Antibody Fv variants against the Staufen DRBM domain

The target is the DRBM domain of Drosophila melanogaster maternal effect protein Staufen: HMKEQLLYLSKLLDFEVNFSDYPKGNHNEFLTIVTLSTHPPQICHGVGKSSEESQNDAASNALKILSK

The starting Fv, numbered sequentially along its heavy (H:) and light (L:) chains, is: VH: QVQLQQSGPRLVRPSQTLSLTCAISGDSISSLFAMDSWIRQSPSRGLEWLGRTSAPRGWTNYYAVSVKSRITVNPDTSRNQFTLQLNSVTPEDTALYYCARTTYDFLEDEKRFYWGQGTLVTVSS VL: QSALTQPASVSGSPGQSITISCTGTSSDIGYNDFVSWYQQHPDKAPKVLLYDVSKRASGVSSRFSGSKSGNTASLTISGLQAEDQADYHCSSFTSSRIWVFGGGTKLTVL

A model of the two together, with the target as the first chain:
């Protein structure tokens, strides 16, 4: 799971990760905003049919940005 | 592919500063999924982790309690290397010094480990 | 004195299983799962065997396994072989975000 991998790195490399979940107004649609206290700070989003899916999508996008 | 090459003096006099350099090839020191450390080993005290640096928060450093007042680990992004400076050395600092790099591959969910070749440093008059 | 306590020596016969302990506190071994084990043969650099308590580094035999309970981590070597004779070290990541090592254990294969 990408969320677990992101949290693992945050503990190892000492940055903070915050997830904020929002319904998108439709059934089975969720938006997650993830913020990272890296230098520079990063903000990513993810979407899914559940909070779990949208959080994992946001974490995947965060990991891709950090890997650049 | 990733390699760590150490350099620095092998003899240092008491009260002076021990300086060692670890050059990284095959990867960028600025990688956000990496942590770079210095470790030493002596017969009397075994393995000791000394300190580390990593990039995600703009180069954060942590140091072992036993050397915290005397140690600095510095990244040098222009030369793709990191250094150890240990001030006010005594004969108790005589040891085999290693640099080490730990990387995390999030696609494979795997840590990888790389070590320098080691530098035996003697602190003596 | 080492931050983590390991037995000074352990021994076993070929084919047996042995376990090496690494005991710390709630501020290190008990704080998180960032525990590593290293094998070191004479006159060679240490080699990472396990990380994150039980994950094997690339190329490490499945005869090496790890576990943790409370403030004690354990390395188990099954099917003991002559080449397993070496020094074994543990490390832990503390609540102060530093790494500490155990004192090392000499394994003798009889």
């Amino acid at each position: 799971h990408m969320k677990e991998q992101l949290l693992y790195l945050s503990k190892l490399l000492d940055f903070e990760v915050n997830f904020s979940d929002y319904p998108k107004g439709n059934h089975n649609e969720f938006l997650t905003i993830v913020t990272l206290s890296t230098h520079p700070p990063q903000i990513c989003h993810g979407v899914g049919k559940s909070s779990e899916e949208s959080q994992n999508d946001a974490a995947s996008n965060a990991l891709k940005i950090l890997s650049k | 592919q990733v390699q760590l090459q150490q350099s620095g003096p092998r003899l240092v006099r008491p009260s002076q500063t021990l300086s060692l350099t670890c050059a990284i090839s095959g990867d960028s020191i600025s990688s956000l999924f990496a942590m770079d450390s210095w470790i030493r080993q002596s017969p009397s005290r075994g393995l000791e982790w000394l300190g580390r640096t990593s990039a995600p928060r703009g180069w954060t450093n942590y140091y072992a309690v036993s050397v915290k007042s005397r140690i600095t680990v510095n990244p040098d992004t222009s030369r793709n290397q990191f250094t150890l400076q240990l001030n006010s050395v005594t004969p108790e600092d005589t040891a085999l010094y290693y640099c080490a790099r730990t990387t995390y591959d999030f696609l494979e969910d795997e840590k990888r480990f790389y070590w320098g070749q080691g530098t035996l440093v003697t602190v003596s008059s | 004195q080492s931050a983590l306590t390991q037995p000074a020596s352990v021994s076993g016969s070929p084919g047996q299983s042995i376990t090496i302990s690494c005991t710390g506190t709630s501020s290190d071994i008990g704080y998180n799962d960032f525990v590593s084990w290293y094998q070191q043969h004479p006159d060679k650099a240490p080699k990472v065997l396990l990380y994150d308590v039980s994950k094997r580094a690339s190329g490490v035999s499945s005869r090496f396994s790890g576990s943790k309970s409370g403030n004690t981590a354990s390395l188990t070597i099954s099917g003991l072989q002559a080449e397993d004779q070496a020094d074994y070290h543990c490390s832990s990541f503390t609540s102060s975000r530093i790494w500490v090592f155990g004192g090392g254990t000499k394994l003798t294969v009889l």

All structures and outcomes here are computational predictions, not laboratory measurements.

The first mutant is H:F106K/L:R97Y. H:Phe106 makes a backbone hydrogen bond to Gln5 (target residues carry no prefix) and rests on Leu63, Lys64 and Ser67, while L:Arg97 forms a salt bridge with Asp14 and bonds to the Lys11 backbone. The pair is expected to reduce affinity greatly relative to the start. No reliable pose emerges; placing a charge beside Leu63 and Lys64 may be costly, but neither replacement is isolated.

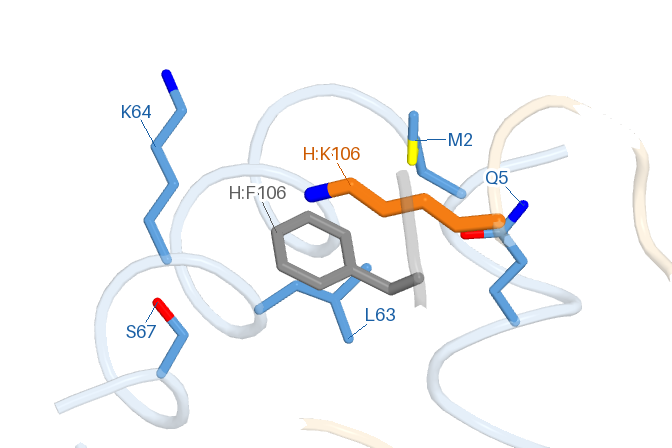
H:F106K is shown with the old side chain in gray, the new in orange, and target residues including Gln5, Leu63 and Lys64 in blue. Only one of the repeated predictions is pictured each time, with dashes for its possible hydrogen bonds; only those that persist from model to model count as bonds in the text.

In H:L32Y/H:P56I, the original H:Leu32 touches Leu66, and H:Pro56 lies against Leu13 and Phe15, pairing backbones with His39. The mutant is superior to the start by the score and becomes the best design so far. H:Ile56 keeps proline's contacts and adds Thr38 and Leu66, while H:Tyr32 adds a hydrogen bond to the His39 backbone. Fuller hydrophobic packing, the new bond or both could account for the gain.

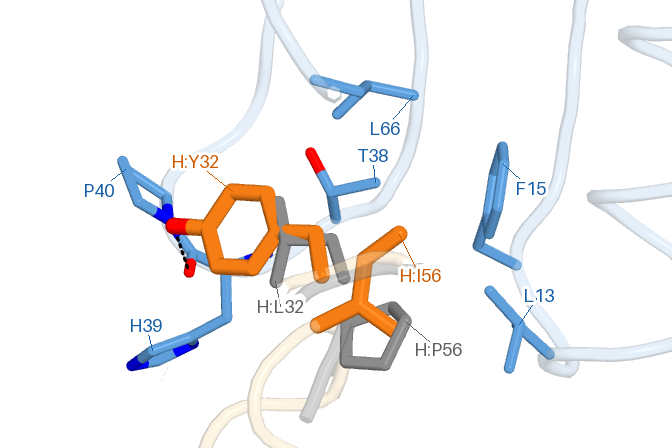
H:P56I and H:L32Y appear with Leu13, Phe15, Thr38, His39 and Leu66.

H:F33L/L:R97Q replaces a ring lying on Leu9, Leu66 and Ser67, and the arginine paired with Asp14. Predicted affinity roughly matches the best design so far, which stays. H:Leu33 reaches the same three residues, suggesting that another hydrophobic side chain can serve, and L:Gln97 touches Asp14 without a salt bridge.

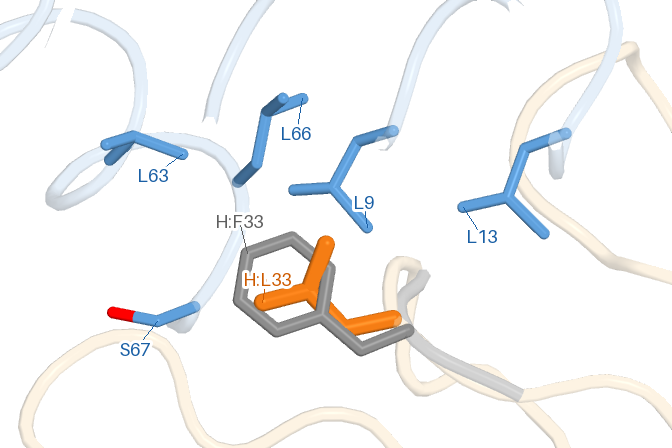
H:F33L is drawn with Leu9, Leu66 and Ser67.

L:R97Q alone removes the same positive charge beside Asp14. The score is essentially unchanged, and the replacement is not kept. Glutamine hydrogen-bonds to Asp14 instead, so this salt bridge seems dispensable.

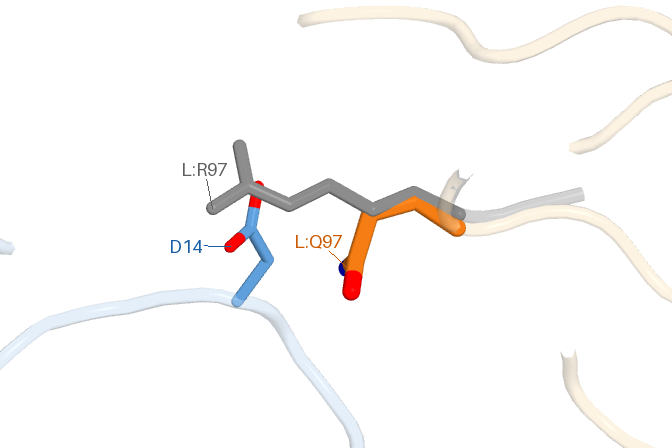
L:R97Q is shown beside Asp14.

H:R57H/H:Y104T alters two heavy-chain loops. H:Arg57 touches Phe15 and engages both the charge and backbone of Asp14; H:Tyr104 hydrogen-bonds to Gln5 and covers Tyr8 and Leu9. The mutant is far inferior by the score and cannot be placed confidently on the target. The shorter side chains may fail to reach these partners.

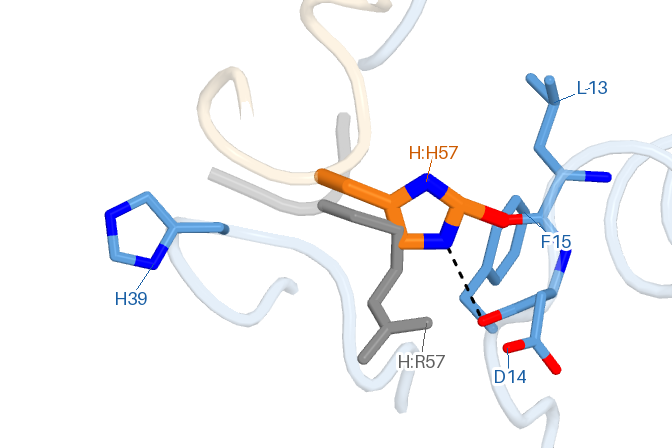
H:R57H appears with Asp14, Phe15 and His39.

H:M35I/H:I56Q changes the methionine on Leu12 and Leu13 and the isoleucine among Leu13, Phe15, Thr38 and Leu66. It is expected to reduce affinity sharply. H:Ile35 retains both leucine contacts, whereas H:Gln56 bonds to the Leu13 backbone but loses Phe15, Thr38 and Leu66, and neighboring H:Arg57 loses its salt bridge. A polar amide in this largely hydrophobic site is the likelier cause.

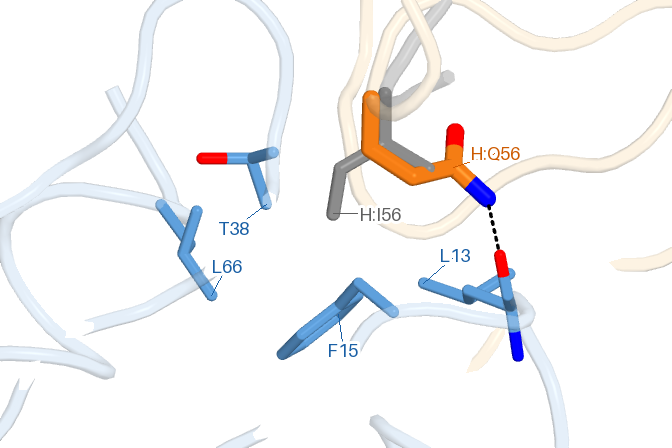
H:I56Q is drawn with Leu13, Phe15, Thr38 and Leu66.

H:R57Q/H:K111F replaces the arginine at Asp14 and Phe15, and a lysine that hydrogen-bonds to Tyr8 and touches Leu12. It scores about level with the best design so far and is set aside. H:Gln57 bonds to the backbones of Asp14 and Ser37, and H:Phe111 meets Leu9 and Leu12, perhaps offsetting the lost salt bridge and Tyr8 bond.

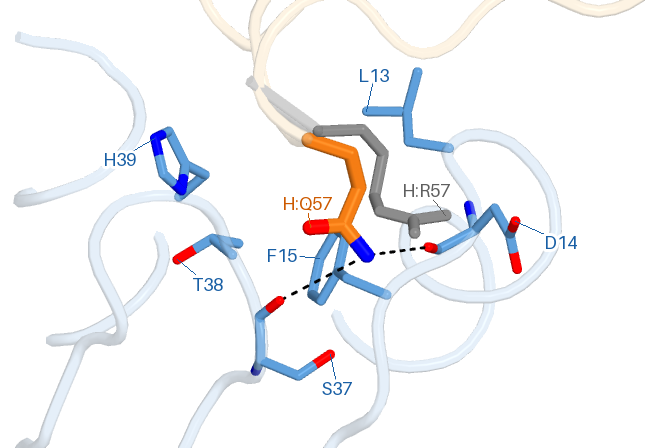
H:R57Q is shown with Asp14, Phe15 and Ser37.

In H:I56N/H:D109L/L:R97H, the outgoing residues contact the hydrophobic site around Phe15, Gln5 and Asp14, respectively. By the score, the result is far inferior. Without a dependable pose the cause is uncertain, although asparagine at H:56 may share glutamine's apparent polarity problem.

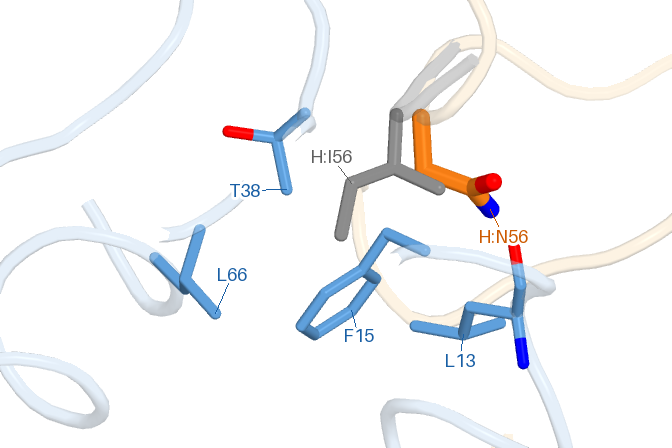
H:I56N appears with Leu13, Phe15, Thr38 and Leu66.

H:I56P/H:R57Q/H:D109G exchanges the same isoleucine, the adjacent arginine at Asp14 and the aspartate on Gln5. Together they are expected to reduce affinity. Proline gives up Thr38 and Leu66, glycine only grazes Gln5, and glutamine trades the salt bridge for hydrogen bonds. Since H:R57Q is tolerated in another combination, lost packing seems the better explanation.

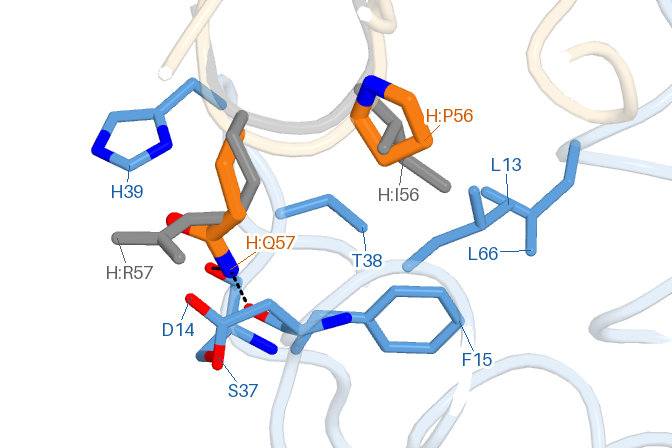
H:R57Q and H:I56P are drawn with Asp14, Phe15, Thr38, His39 and Leu66.

H:D109Q/L:D52I removes two aspartates, the first touching Gln5 and the second hydrogen-bonded to Tyr8. This mutant is expected to reduce affinity substantially. H:Gln109 still meets Gln5 and L:Ile52 still meets Tyr8, but Tyr8 loses its hydrogen bonds to both L:52 and H:Lys111. Depriving its hydroxyl of these partners probably contributes.

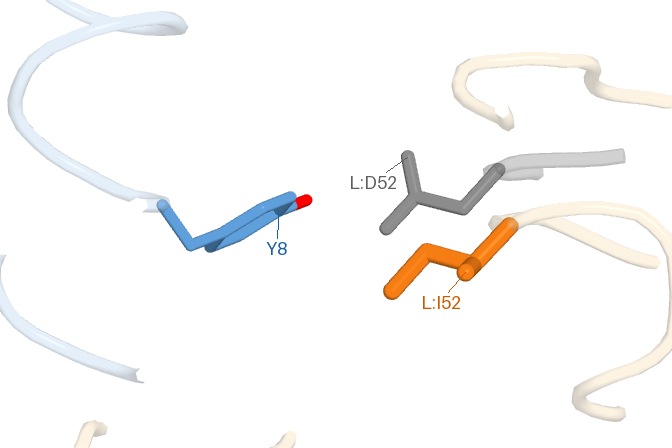
L:D52I is shown beside Tyr8.

H:F33T/L:D52W changes that Tyr8-bound aspartate along with the phenylalanine on Leu9, Leu66 and Ser67. It is far inferior by the score, and its binding mode is unresolved. Threonine may cover the leucines poorly, tryptophan may crowd Tyr8, or both.

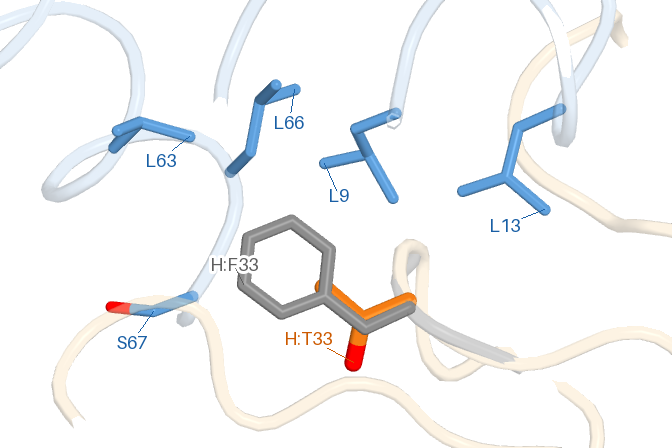
H:F33T appears with Leu9, Leu66 and Ser67.

H:I56L substitutes an isomer for the isoleucine touching Leu13, Phe15, Thr38 and Leu66. The mutant is inferior by the score. Leucine keeps all the same partners, so its own contacts do not explain the loss. Its different branching may shift the fit, as hydrogen bonds from H:Tyr32 to His39 and H:Tyr104 to Gln5 disappear.

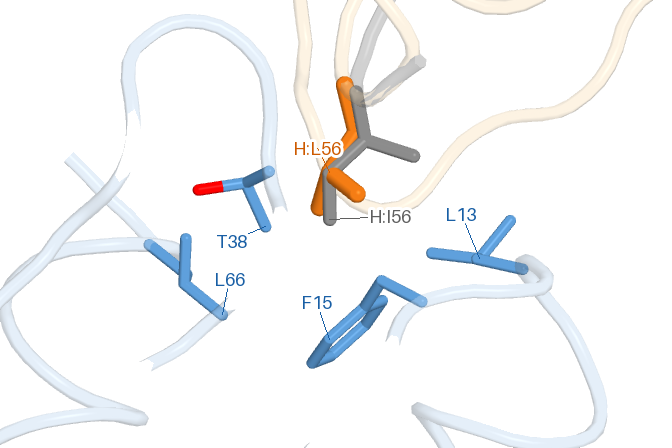
H:I56L is drawn with Leu13, Phe15, Thr38 and Leu66.

H:Y32D/H:F33M/H:F106Y replaces three aromatic residues. H:Tyr32 contacts His39 and Leu66; H:Phe33 covers Leu9, Leu66 and Ser67; and H:Phe106 touches Leu63 and Ser67 while bonding to Gln5 through its backbone. The combination is expected to enhance affinity and becomes the best design so far. H:Tyr106 additionally reaches Met2 and Lys64, H:Met33 adds Leu63, and H:Asp32 keeps Leu66 but loses the His39 bond. Broader coverage of the target's helices may be responsible, though no single replacement can be credited.

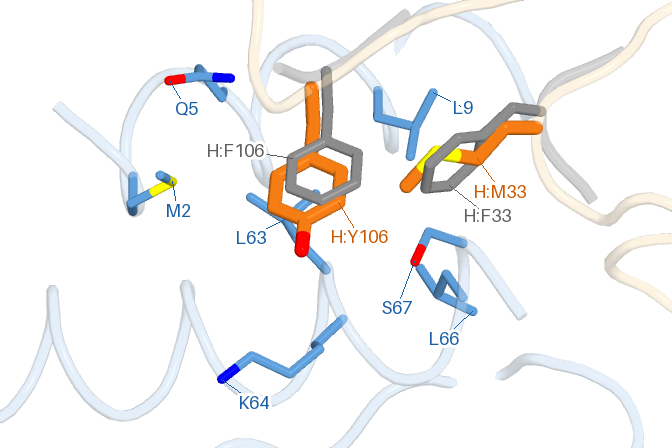
H:F33M and H:F106Y are shown with Met2, Gln5, Leu9, Leu63, Lys64 and Leu66.

H:M33F/H:K111L restores phenylalanine where methionine touches Leu9, Leu63, Leu66 and Ser67, and replaces the lysine at Tyr8 and Leu12. The mutant is superior by the score, and both replacements carry forward. H:Phe33 has the same four partners, while H:Leu111 loses the Tyr8 hydrogen bond and only brushes Tyr8 and Leu12. The contacts leave the gain unexplained.

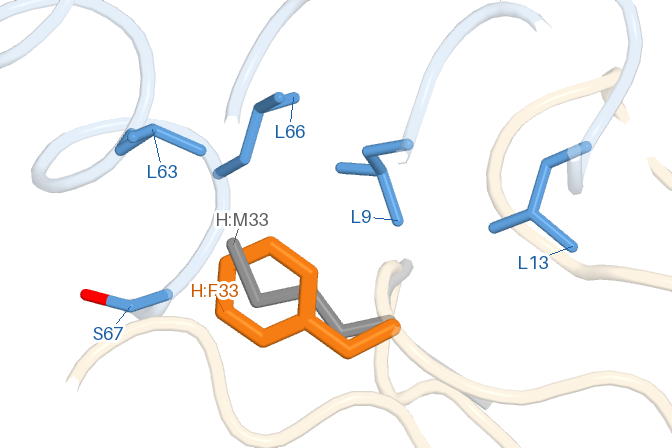
H:M33F appears with Leu9, Leu63, Leu66 and Ser67.

On this background, L:R97Q again removes a salt bridge to Asp14. Little change in affinity is expected, and arginine stays. Glutamine scarcely reaches Asp14 and the H:Arg57 salt bridge also lapses, suggesting that charge pairing here adds little.

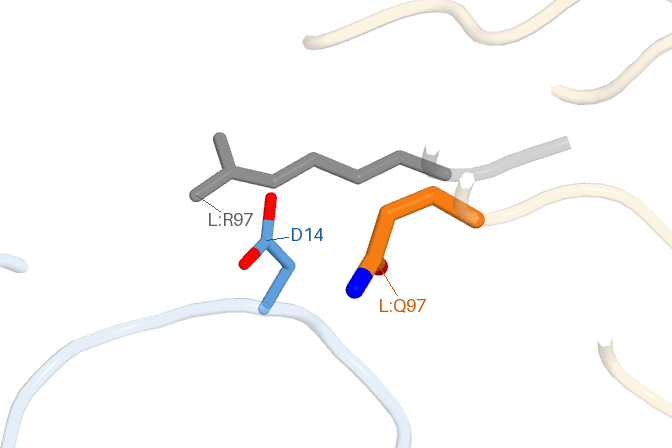
L:R97Q is drawn next to Asp14.

L:F93L alters a CDR-L3 residue with no consistent target contact. It is expected to enhance affinity and joins the best design so far. Leucine makes no consistent contact either, although H:Tyr106 now rests against Gln5. The effect is presumably indirect, perhaps through the arrangement of the loops.

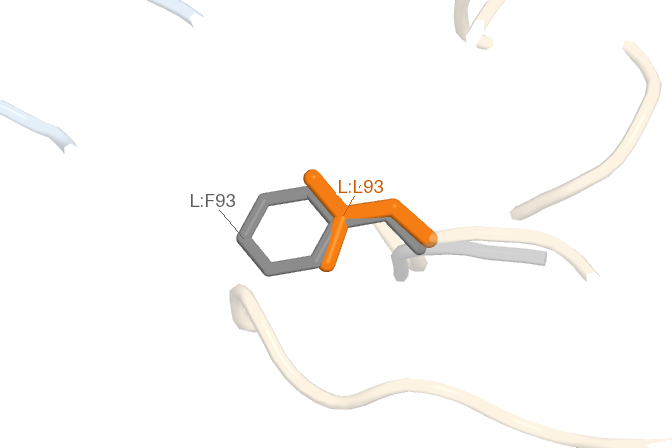
L:F93L is shown with no target residue near enough to draw.

In H:Y104H/L:R97N, the tyrosine being replaced lies on Gln5, Tyr8 and Leu9, and the arginine engages Asp14 and the backbones of Lys11 and Leu12. By the score, this pair is inferior. H:His104 keeps all three partners and hydrogen-bonds to Gln5, L:Asn97 is nearly out of contact, and H:Tyr106 loses Met2. Because L:97 tolerates glutamine, the smaller, more polar ring at H:104 is suspect, but asparagine cannot be excluded.

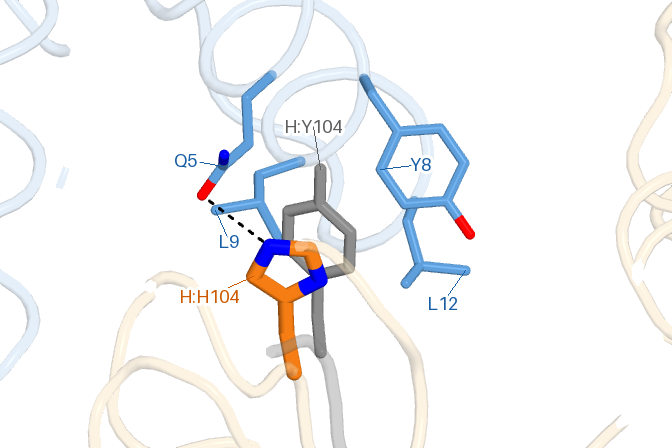
H:Y104H appears with Gln5, Tyr8, Leu9 and Leu12.

L:R97Q, now alongside L:Leu93, replaces that same arginine at Lys11, Leu12 and Asp14. Predicted affinity is about the same, and the best design so far stands. Glutamine only rests against Asp14, again implying that arginine's polar bonds are not essential.

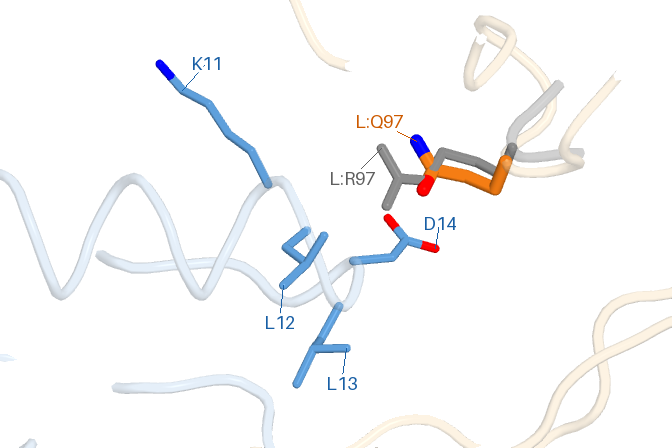
L:R97Q is drawn with Lys11, Leu12, Leu13 and Asp14.

The best design overall carries H:L32D/H:P56I/H:F106Y/H:K111L/L:F93L and is far superior to the start by the score: VH: QVQLQQSGPRLVRPSQTLSLTCAISGDSISSDFAMDSWIRQSPSRGLEWLGRTSAIRGWTNYYAVSVKSRITVNPDTSRNQFTLQLNSVTPEDTALYYCARTTYDYLEDELRFYWGQGTLVTVSS VL: QSALTQPASVSGSPGQSITISCTGTSSDIGYNDFVSWYQQHPDKAPKVLLYDVSKRASGVSSRFSGSKSGNTASLTISGLQAEDQADYHCSSLTSSRIWVFGGGTKLTVL

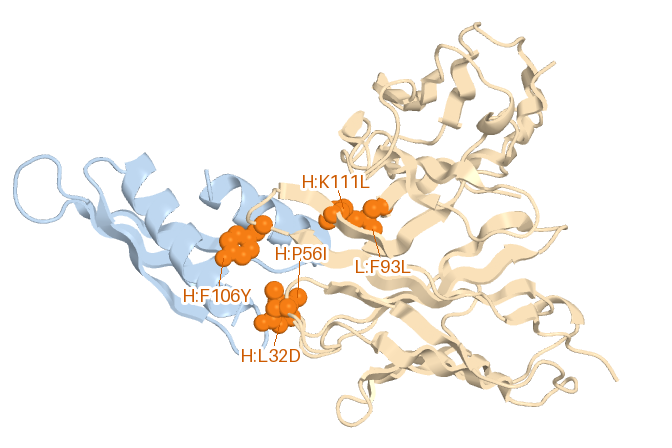
The final complex shows the target in pale blue, the binder in pale orange, and side chains that differ from the start as orange spheres.

The predictions favor a binder that covers this target's leucine-rich helical surface with closely fitting hydrophobic side chains. Isoleucine is preferred at H:56, against Leu13, Phe15, Thr38 and Leu66, with its backbone bonded to His39. H:33 suits phenylalanine, though leucine and methionine appear tolerated, and tyrosines at H:104 and H:106 together span Met2, Gln5, Tyr8, Leu9 and Leu63. Among the polar contacts, a hydrogen-bond partner for Tyr8 at L:52 appears valuable, whereas the salt bridges to Asp14 seem optional and L:97 accepts glutamine. Leucine is favored over phenylalanine at L:93 despite lacking steady target contact.

The predictions disfavor leucine at H:56. Less certainly, because the evidence comes from combined replacements, they argue against amides or proline at H:56, threonine at H:33, smaller polar residues at H:104, lysine at H:106 and bulky hydrophobic residues at L:52.